# Reading a nanobody interface against a bacterial YqcC-like domain-containing protein

Target, the YqcC-like domain-containing protein: MNPTEQPQDGEIAGNPYDELRALLARLEATMKAADLWRMDTPSPQAFMSVEPFCVDRMDMGQWLRFVFIARLQALCDARAPFPAKCEVAPAIEAWLKDARPERRVAMTEVIREIDTLITTH

Starting nanobody (VHH): EVKLVESGGGLVQPGGSLRLSCAASGRTDSITVTGWYRQTPGKQRDLVAGIFRDGSAFYGDSVKGRFTISRDNTKNTVYLQMNSLKPEDTAVYYCAATHHNAYIGLAERYWGQGTQVTVSS

Predicted starting complex, target first:
Amino acid sequence: MNPTEQPQDGEIAGNPYDELRALLARLEATMKAADLWRMDTPSPQAFMSVEPFCVDRMDMGQWLRFVFIARLQALCDARAPFPAKCEVAPAIEAWLKDARPERRVAMTEVIREIDTLITTH
Amino acid sequence: EVKLVESGGGLVQPGGSLRLSCAASGRTDSITVTGWYRQTPGKQRDLVAGIFRDGSAFYGDSVKGRFTISRDNTKNTVYLQMNSLKPEDTAVYYCAATHHNAYIGLAERYWGQGTQVTVSS
């Protein structure tokens, strides 16, 4: 028996892509519970927008589903390097400023966890 | 940074055909959608066609059925096949690529230098 066998997998903070997939699933469930998931797909031309959060061509719920989640799923599928920064939670909190506090907190919390995972990975 | 280089423009008679190419280099893996715009003097650039990473395409009404956009991912190149050309298709054609930085909600568009298409009887 080799008592000096060093653990490789699982000793570091786990697989960050599996963690991200779990957070994306939680974000989807949170959006569905808040009745934000059932948005119409933006027109194809909307994806040519250069405005922050494509605000001229889609609403924030569409942006979350068809831009943000789609990009993060693609990142996981490709096992691509995480960018140095992810910071979407402040925009979501502002978007939901007049929503019921429990909805705003639940949405902001899951997106903040995604921001943190990517920024600190 | 993304660099775009167009080619394939020229002079053609009405009813003729041309094929434009847009070769992309640099950080092309972050591009959401690539498209063609065209511009006549004194007017804004009009969307002609666009194509997503998965190959799904969309067209402006005036070219639908006559133009076909396609992509070759192994060469990072997007093509615009222009058939049944009309004098009103005369313009400078620009390739454009849109990068969405979904991690901070910002977007950027990169432009090629343009290629002249002239349809003259």

In the starting model, the nanobody's CDR1, CDR2 and framework gather around a helical patch on the target formed by Pro44, Gln45, Phe47 and Met48. CDR3 meets the target's following loop, from Ser49 to Phe53, and reaches across to its helical Val67, Arg71, Leu72 and Leu75 and the loop from Pro83 to Glu87.

None of these binders has been made or assayed, so structures and binding effects alike are predictions. Numbering runs sequentially along each chain, without an antibody scheme. Each design is compared with the incumbent, the best variant up to that point.

## Design 1: Tyr58, Val104 and Met105

Tyrosine in place of Phe58, valine in place of Ile104 and methionine in place of Gly105 give a large predicted loss. In the incumbent, CDR2's Phe58 rests on target Pro44, Gln45 and Met48. In CDR3, Ile104 only grazes the target, while Gly105 forms a backbone hydrogen bond with target Phe53.

The variant has no reliable bound model. Glycine permits backbone shapes that other residues resist, so methionine may distort the loop, though the other edits could also contribute.

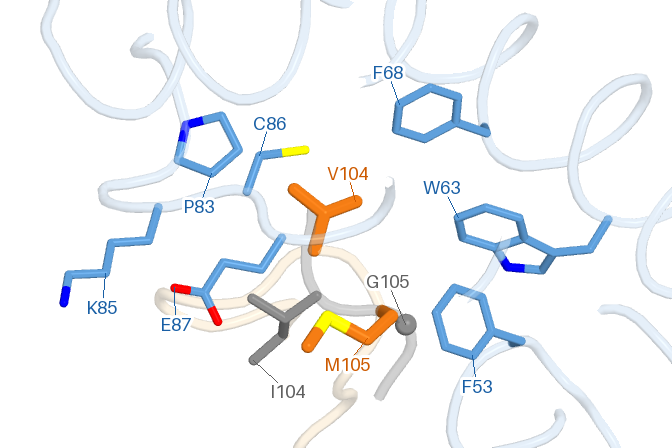
Methionine in place of Gly105 and valine in place of Ile104, with old side chains gray, new ones orange and target residues, including Phe53, Trp63 and Glu87, blue. The close-ups each come from a single predicted structure, whose polar contacts are dashed; a bond that most other predictions lack is treated as absent in the text.

## Design 2: Gln30 and Tyr100

With glutamine in place of Ser30 and tyrosine in place of His100, the design comes out far behind in the prediction. CDR1's Ser30 merely brushes target Arg71, whereas CDR3's His100 hydrogen-bonds to the backbone of target Phe47 and uses its own backbone to bond with Arg71.

No convincing pose emerges. Tyrosine carries its polar group farther out than histidine does, so it plausibly cannot reproduce that geometry.

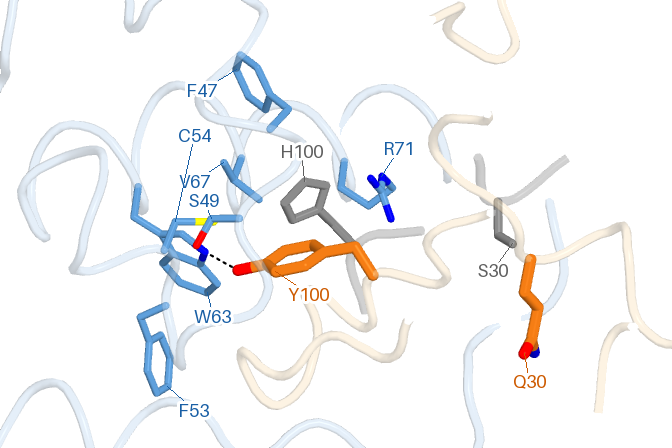
Tyrosine in place of His100 and glutamine in place of Ser30, near target Phe47, Ser49 and Arg71.

## Design 3: Trp100 and Leu103

Tryptophan in place of His100, together with leucine in place of Tyr103, is predicted to weaken binding sharply. The incumbent's Tyr103, in CDR3, lies against target Arg71, Leu72, Leu75, Pro83 and Cys86, its backbone bonded to that of target Glu87.

Leucine might underfill this largely nonpolar pocket, and tryptophan might crowd the histidine's site. Without a dependable pose, both remain guesses.

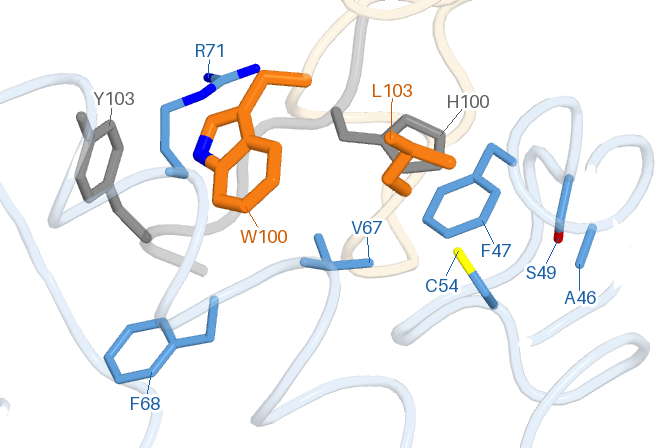
Leucine in place of Tyr103 and tryptophan in place of His100, laid onto the incumbent's pose beside target Phe47, Val67, Phe68 and Arg71.

## Design 4: Val102 and Thr104

Valine in place of Ala102 and threonine in place of Ile104 bring a predicted gain, and both CDR3 edits carry forward. Val102 meets target Val67 and Arg71 as alanine does, but offers more nonpolar surface. Thr104, like isoleucine, only skims target Phe53 and Glu87.

Elsewhere, binder Leu47 gains packing against target Met48 and binder His100 against target Phe47, while binder Tyr103 loses its packing against Arg71. The benefit may come from a subtle resettling of the interface, and neither edit can claim it alone.

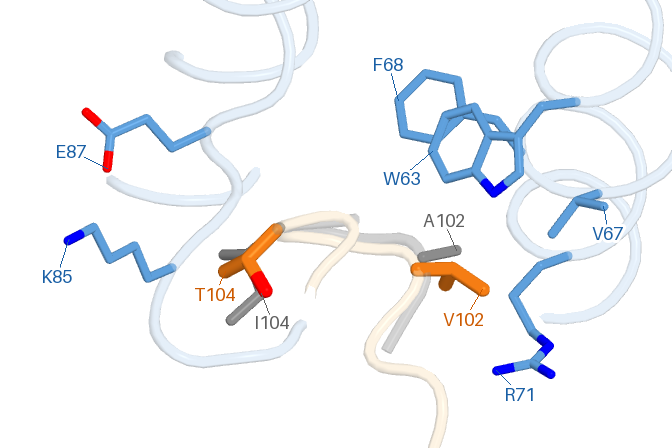
Valine in place of Ala102 and threonine in place of Ile104, with target Val67, Arg71, Lys85 and Glu87.

## Design 5: Asp32, Val98 and Phe103

This design has aspartate in place of Thr32, valine in place of Thr98 and phenylalanine in place of Tyr103. It comes out ahead in the prediction and becomes the incumbent.

In CDR1, Thr32 has no steady partner, but the negatively charged Asp32 forms a salt bridge with target Arg71. In CDR3, Val98 replaces threonine's hydroxyl with a methyl group and turns a glancing contact into packing against target Met48. Phe103 keeps the tyrosine's pocket and backbone bond and also reaches target Ile118, suggesting that the pocket suits a ring without a hydroxyl.

A hydrogen bond from binder His100 to the backbone of target Ser49 is lost. Each edit makes chemical sense, but the predicted gain belongs to the set.

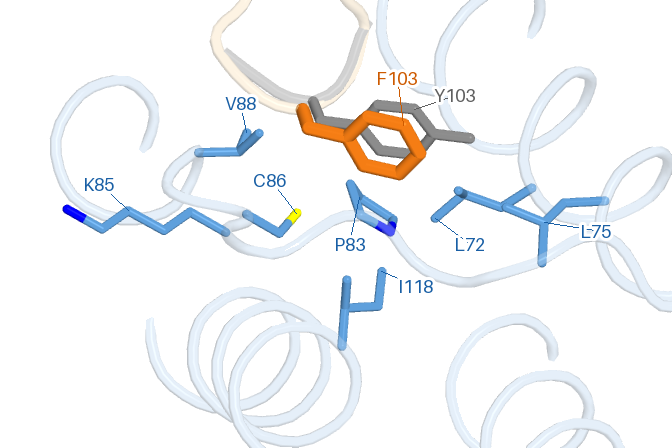
Phenylalanine in place of Tyr103, among target Leu72, Leu75, Pro83, Cys86 and Ile118.

## Design 6: Ala102 and Leu104

Alanine in place of Val102 and leucine in place of Thr104 are predicted to strengthen binding, making this the new incumbent. Leu104 packs against target Lys85, presumably along the hydrocarbon part of the lysine, whereas threonine makes only faint contact with the target.

The restored Ala102 keeps target Arg71 but gives up Val67. Binder Phe103 gains packing against Arg71, and binder Leu106 loses it against target Pro52. Valine at 102 is evidently dispensable in this combination, although the edits' separate effects are unknown.

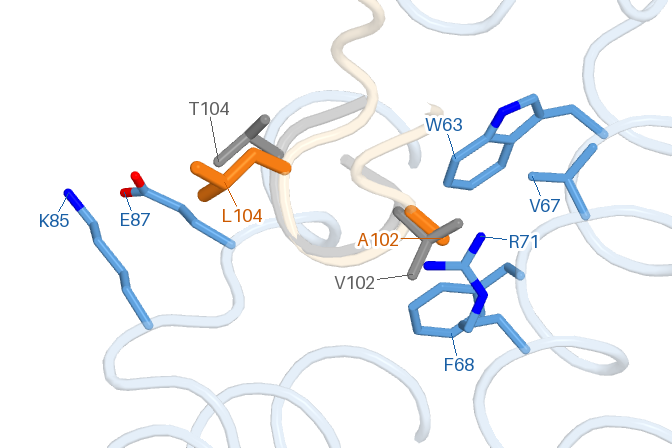
Alanine in place of Val102 and leucine in place of Thr104, with target Val67, Arg71, Lys85 and Glu87.

## Design 7: Glu58, Ala100 and Val107

A large predicted loss follows from glutamate in place of Phe58, alanine in place of His100 and valine in place of Ala107. The variant cannot be placed with confidence, so only the old contacts offer clues.

Glutamate would put a charge where a ring covers target Pro44 and Met48. Alanine cannot supply histidine's side-chain hydrogen bond to target Phe47, and valine adds bulk where CDR3's Ala107 already meets target Val50.

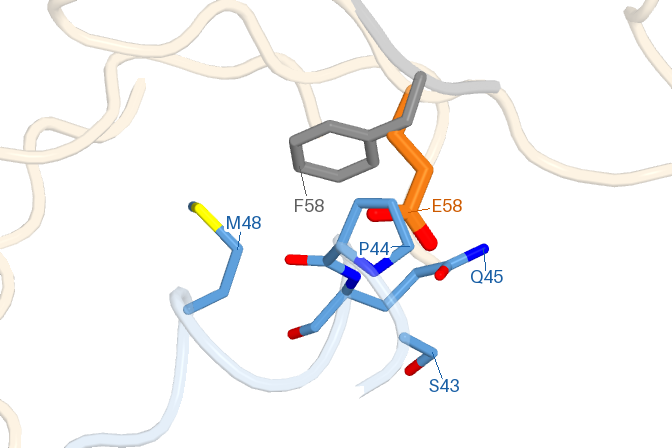
Glutamate in place of Phe58, laid onto the incumbent's pose beside target Pro44, Gln45 and Met48.

## Design 8: Leu58 and Met108

Leucine in place of Phe58 and methionine in place of Glu108 leave the design far behind in the prediction. Leu58 retains target Gln45 but loses Pro44 and Met48. In CDR3, Glu108 hardly reaches target Val50, and Met108 finds no lasting partner.

Binder Tyr37 and Val98 also lose their packing against Met48, and binder Leu47 loses Gln45. New contacts from binder His100 to target Phe47 and Ser49 do not compensate. Hydrophobicity alone seems insufficient at 58, where a broad ring may help seat the neighbouring residues.

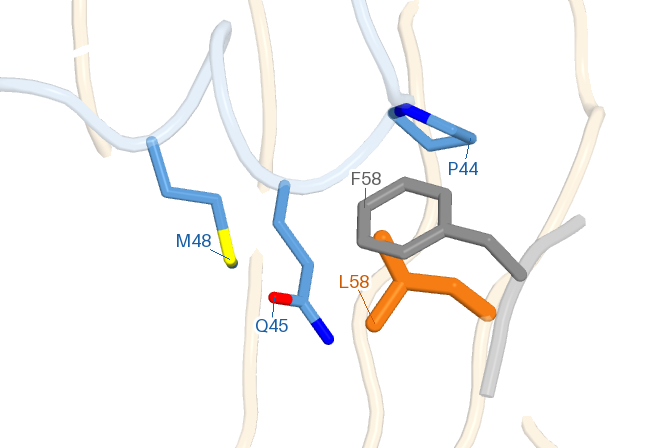
Leucine in place of Phe58, with target Pro44, Gln45 and Met48.

## Design 9: Met58 and Tyr100

Methionine in place of Phe58 and tyrosine in place of His100 are predicted to weaken binding greatly. No trustworthy pose results. Flexible methionine may be a poor substitute for a flat ring over target Pro44 and Met48, and tyrosine may again disrupt the bond to target Phe47's backbone.

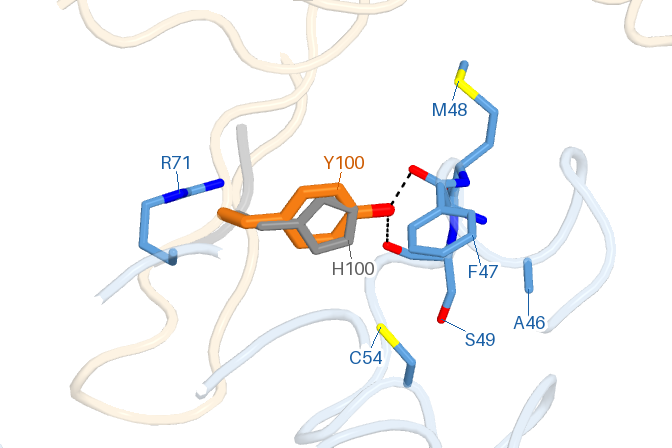
Tyrosine in place of His100, near target Phe47, Met48, Ser49 and Arg71.

## Design 10: Glu32 and Gln105

Glutamate in place of Asp32 and glutamine in place of Gly105 produce a large predicted loss. Glu32 keeps the charge but loses the salt bridge, only grazing target Arg71. Gln105 lies against target Pro52 and Phe53 but lacks glycine's backbone bond.

The whole pose shifts. Binder Asp54 now pairs with Arg71, and binder Leu47 and Phe52 change packing partners, while binder Phe58 loses target Gln45. One reading is that a side chain at 105 pushes the nanobody out of position, so its new contacts come at a net cost.

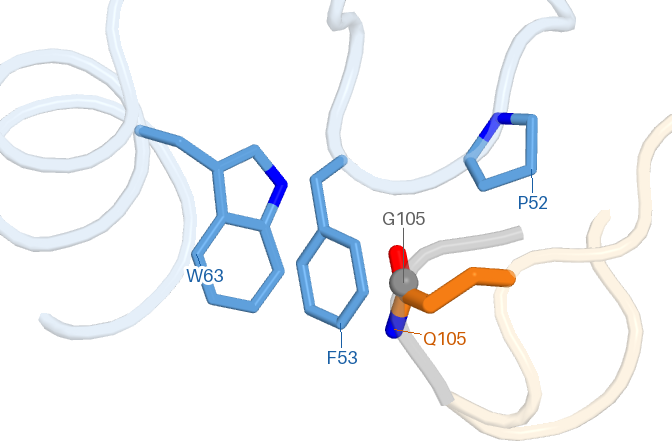
Glutamine in place of Gly105, with target Pro52, Phe53 and Trp63.

## Design 11: Gln32 and Leu35

With glutamine in place of Asp32 and leucine in place of Gly35, predicted binding weakens substantially. Neutral Gln32 forfeits the salt bridge to target Arg71 and just brushes target Phe47.

Leu35, also in CDR1, packs against target Met48, which glycine scarcely reaches. However, binder Tyr37 loses Met48, and binder Leu47 and Phe58 lose target Gln45. The leucine may be displacing its neighbours from an already well-covered patch.

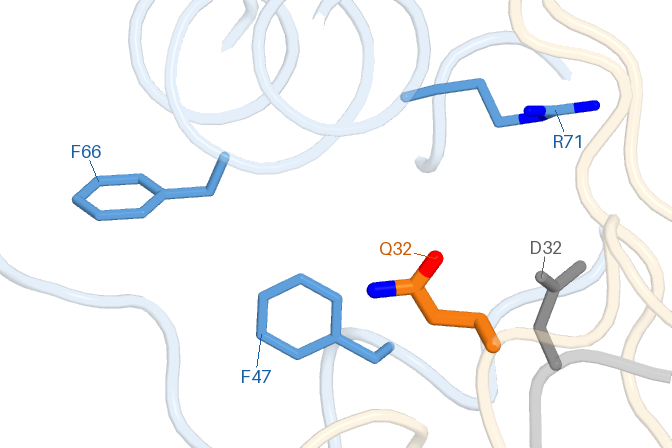
Glutamine in place of Asp32, near target Phe47, Phe66 and Arg71.

## Design 12: Ser108 and Phe109

Serine in place of Glu108 and phenylalanine in place of Arg109 come out far behind in the prediction. Glu108 is peripheral, but CDR3's Arg109 hydrogen-bonds to the backbone of target Met48 and lies along target Val50. Phenylalanine has no side-chain donor for that bond, a plausible cause that the uncertain pose cannot confirm.

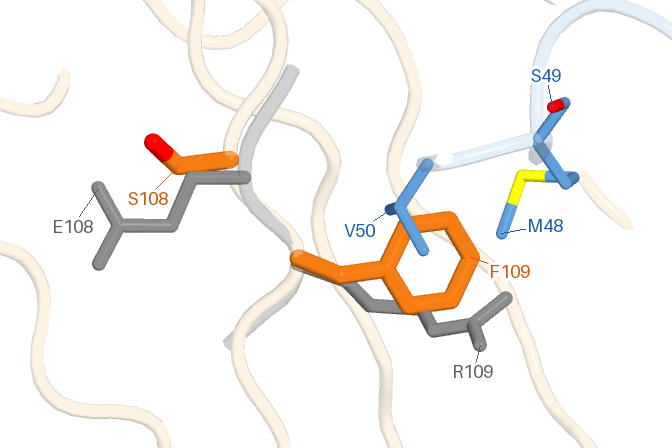
Phenylalanine in place of Arg109 and serine in place of Glu108, laid onto the incumbent's pose beside target Met48, Ser49 and Val50.

## Design 13: Asn32 and Lys109

Asparagine in place of Asp32 and lysine in place of Arg109 give a predicted loss, though a more moderate one. Lys109 preserves arginine's contacts with target Met48 and Val50. Asn32 resembles aspartate in shape but lacks its charge and holds no steady contact.

Target Arg71 thus loses both the salt bridge and its bond to the backbone of binder His100. That points toward position 32 without clearing the lysine.

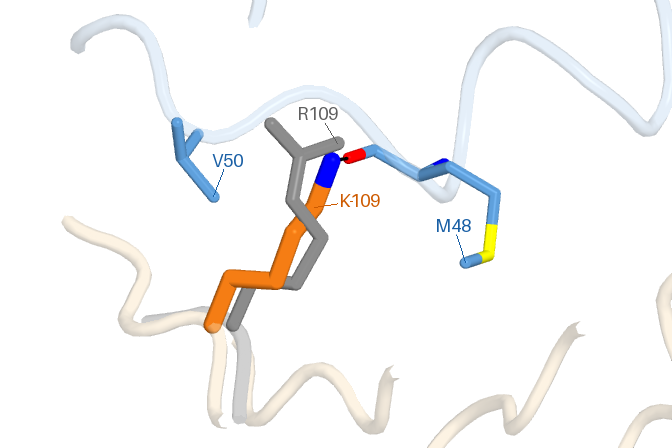
Lysine in place of Arg109, with target Met48 and Val50.

## Design 14: Tyr33 and Phe107

Tyrosine in place of Val33 and phenylalanine in place of Ala107 are predicted to weaken binding severely. In the incumbent, CDR1's Val33 fits against target Phe47 and Met48, and Ala107 against target Val50. The variant yields no credible pose, perhaps because large rings cannot fit where small side chains already reach the target.

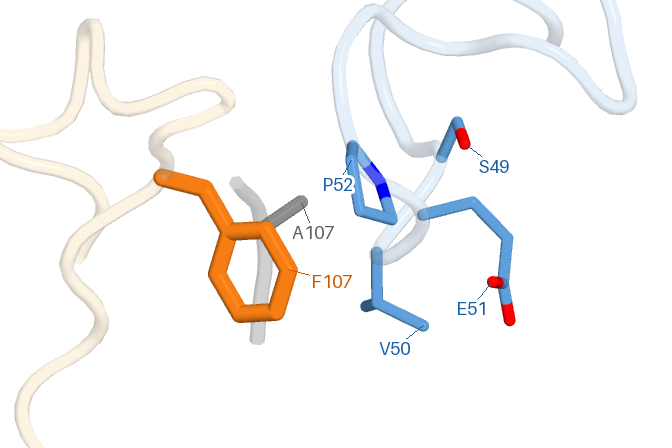
Phenylalanine in place of Ala107, near target Ser49, Val50, Glu51 and Pro52.

## Design 15: Phe35 and Trp100

Phenylalanine in place of Gly35 and tryptophan in place of His100 result in a large predicted loss. The bound arrangement is unresolved, but crowding is a reasonable inference. One ring enters the occupied space around target Met48, and the other replaces the compact histidine bonded to target Phe47.

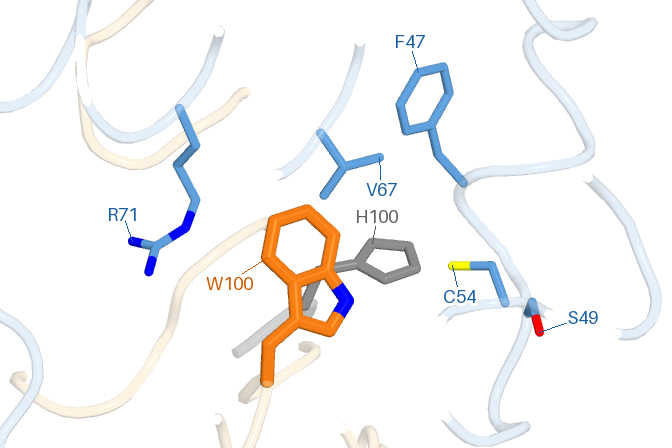
Tryptophan in place of His100, near target Phe47, Ser49, Cys54 and Arg71.

## The best variant overall

Design 6 leads the series, far ahead of the start in the prediction. It carries aspartate in place of Thr32, valine in place of Thr98, phenylalanine in place of Tyr103 and leucine in place of Ile104, and its interface is modelled with confidence.

Its sequence: EVKLVESGGGLVQPGGSLRLSCAASGRTDSIDVTGWYRQTPGKQRDLVAGIFRDGSAFYGDSVKGRFTISRDNTKNTVYLQMNSLKPEDTAVYYCAAVHHNAFLGLAERYWGQGTQVTVSS

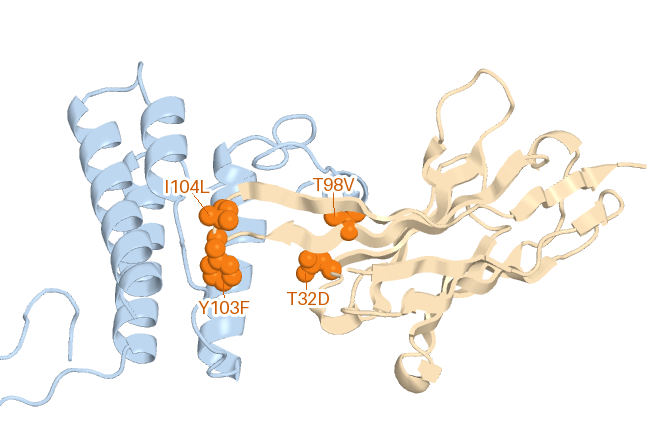
The whole final complex, with the target pale blue, the binder pale orange and the side chains that differ from the start as orange spheres.

## What this target wants from a binder

The predictions favor close, largely nonpolar packing around target Pro44, Phe47 and Met48, supplied by binder Val33, Tyr37, Leu47, Phe52, Phe58 and Val98. They also favor phenylalanine at binder position 103, in the pocket lined by target Leu72, Leu75 and Ile118, with leucine at 104 against target Lys85.

The favored polar contacts appear to depend on precise geometry. Binder Asp32 pairs with target Arg71, a salt bridge that glutamate, glutamine and asparagine all fail to keep. Binder His100 and Arg109 bond to the target backbone at Phe47 and Met48, while the backbones of binder Phe103 and Gly105 pair with those of target Glu87 and Phe53.

The predictions disfavor replacing binder Asp32, Phe58 or His100, removing the hydrogen-bond donor at 109, or enlarging Val33, Gly35, Gly105 or Ala107. Because every design combines edits, these preferences are inferences, best supported at positions 58 and 100, where several different replacements all accompany large predicted losses.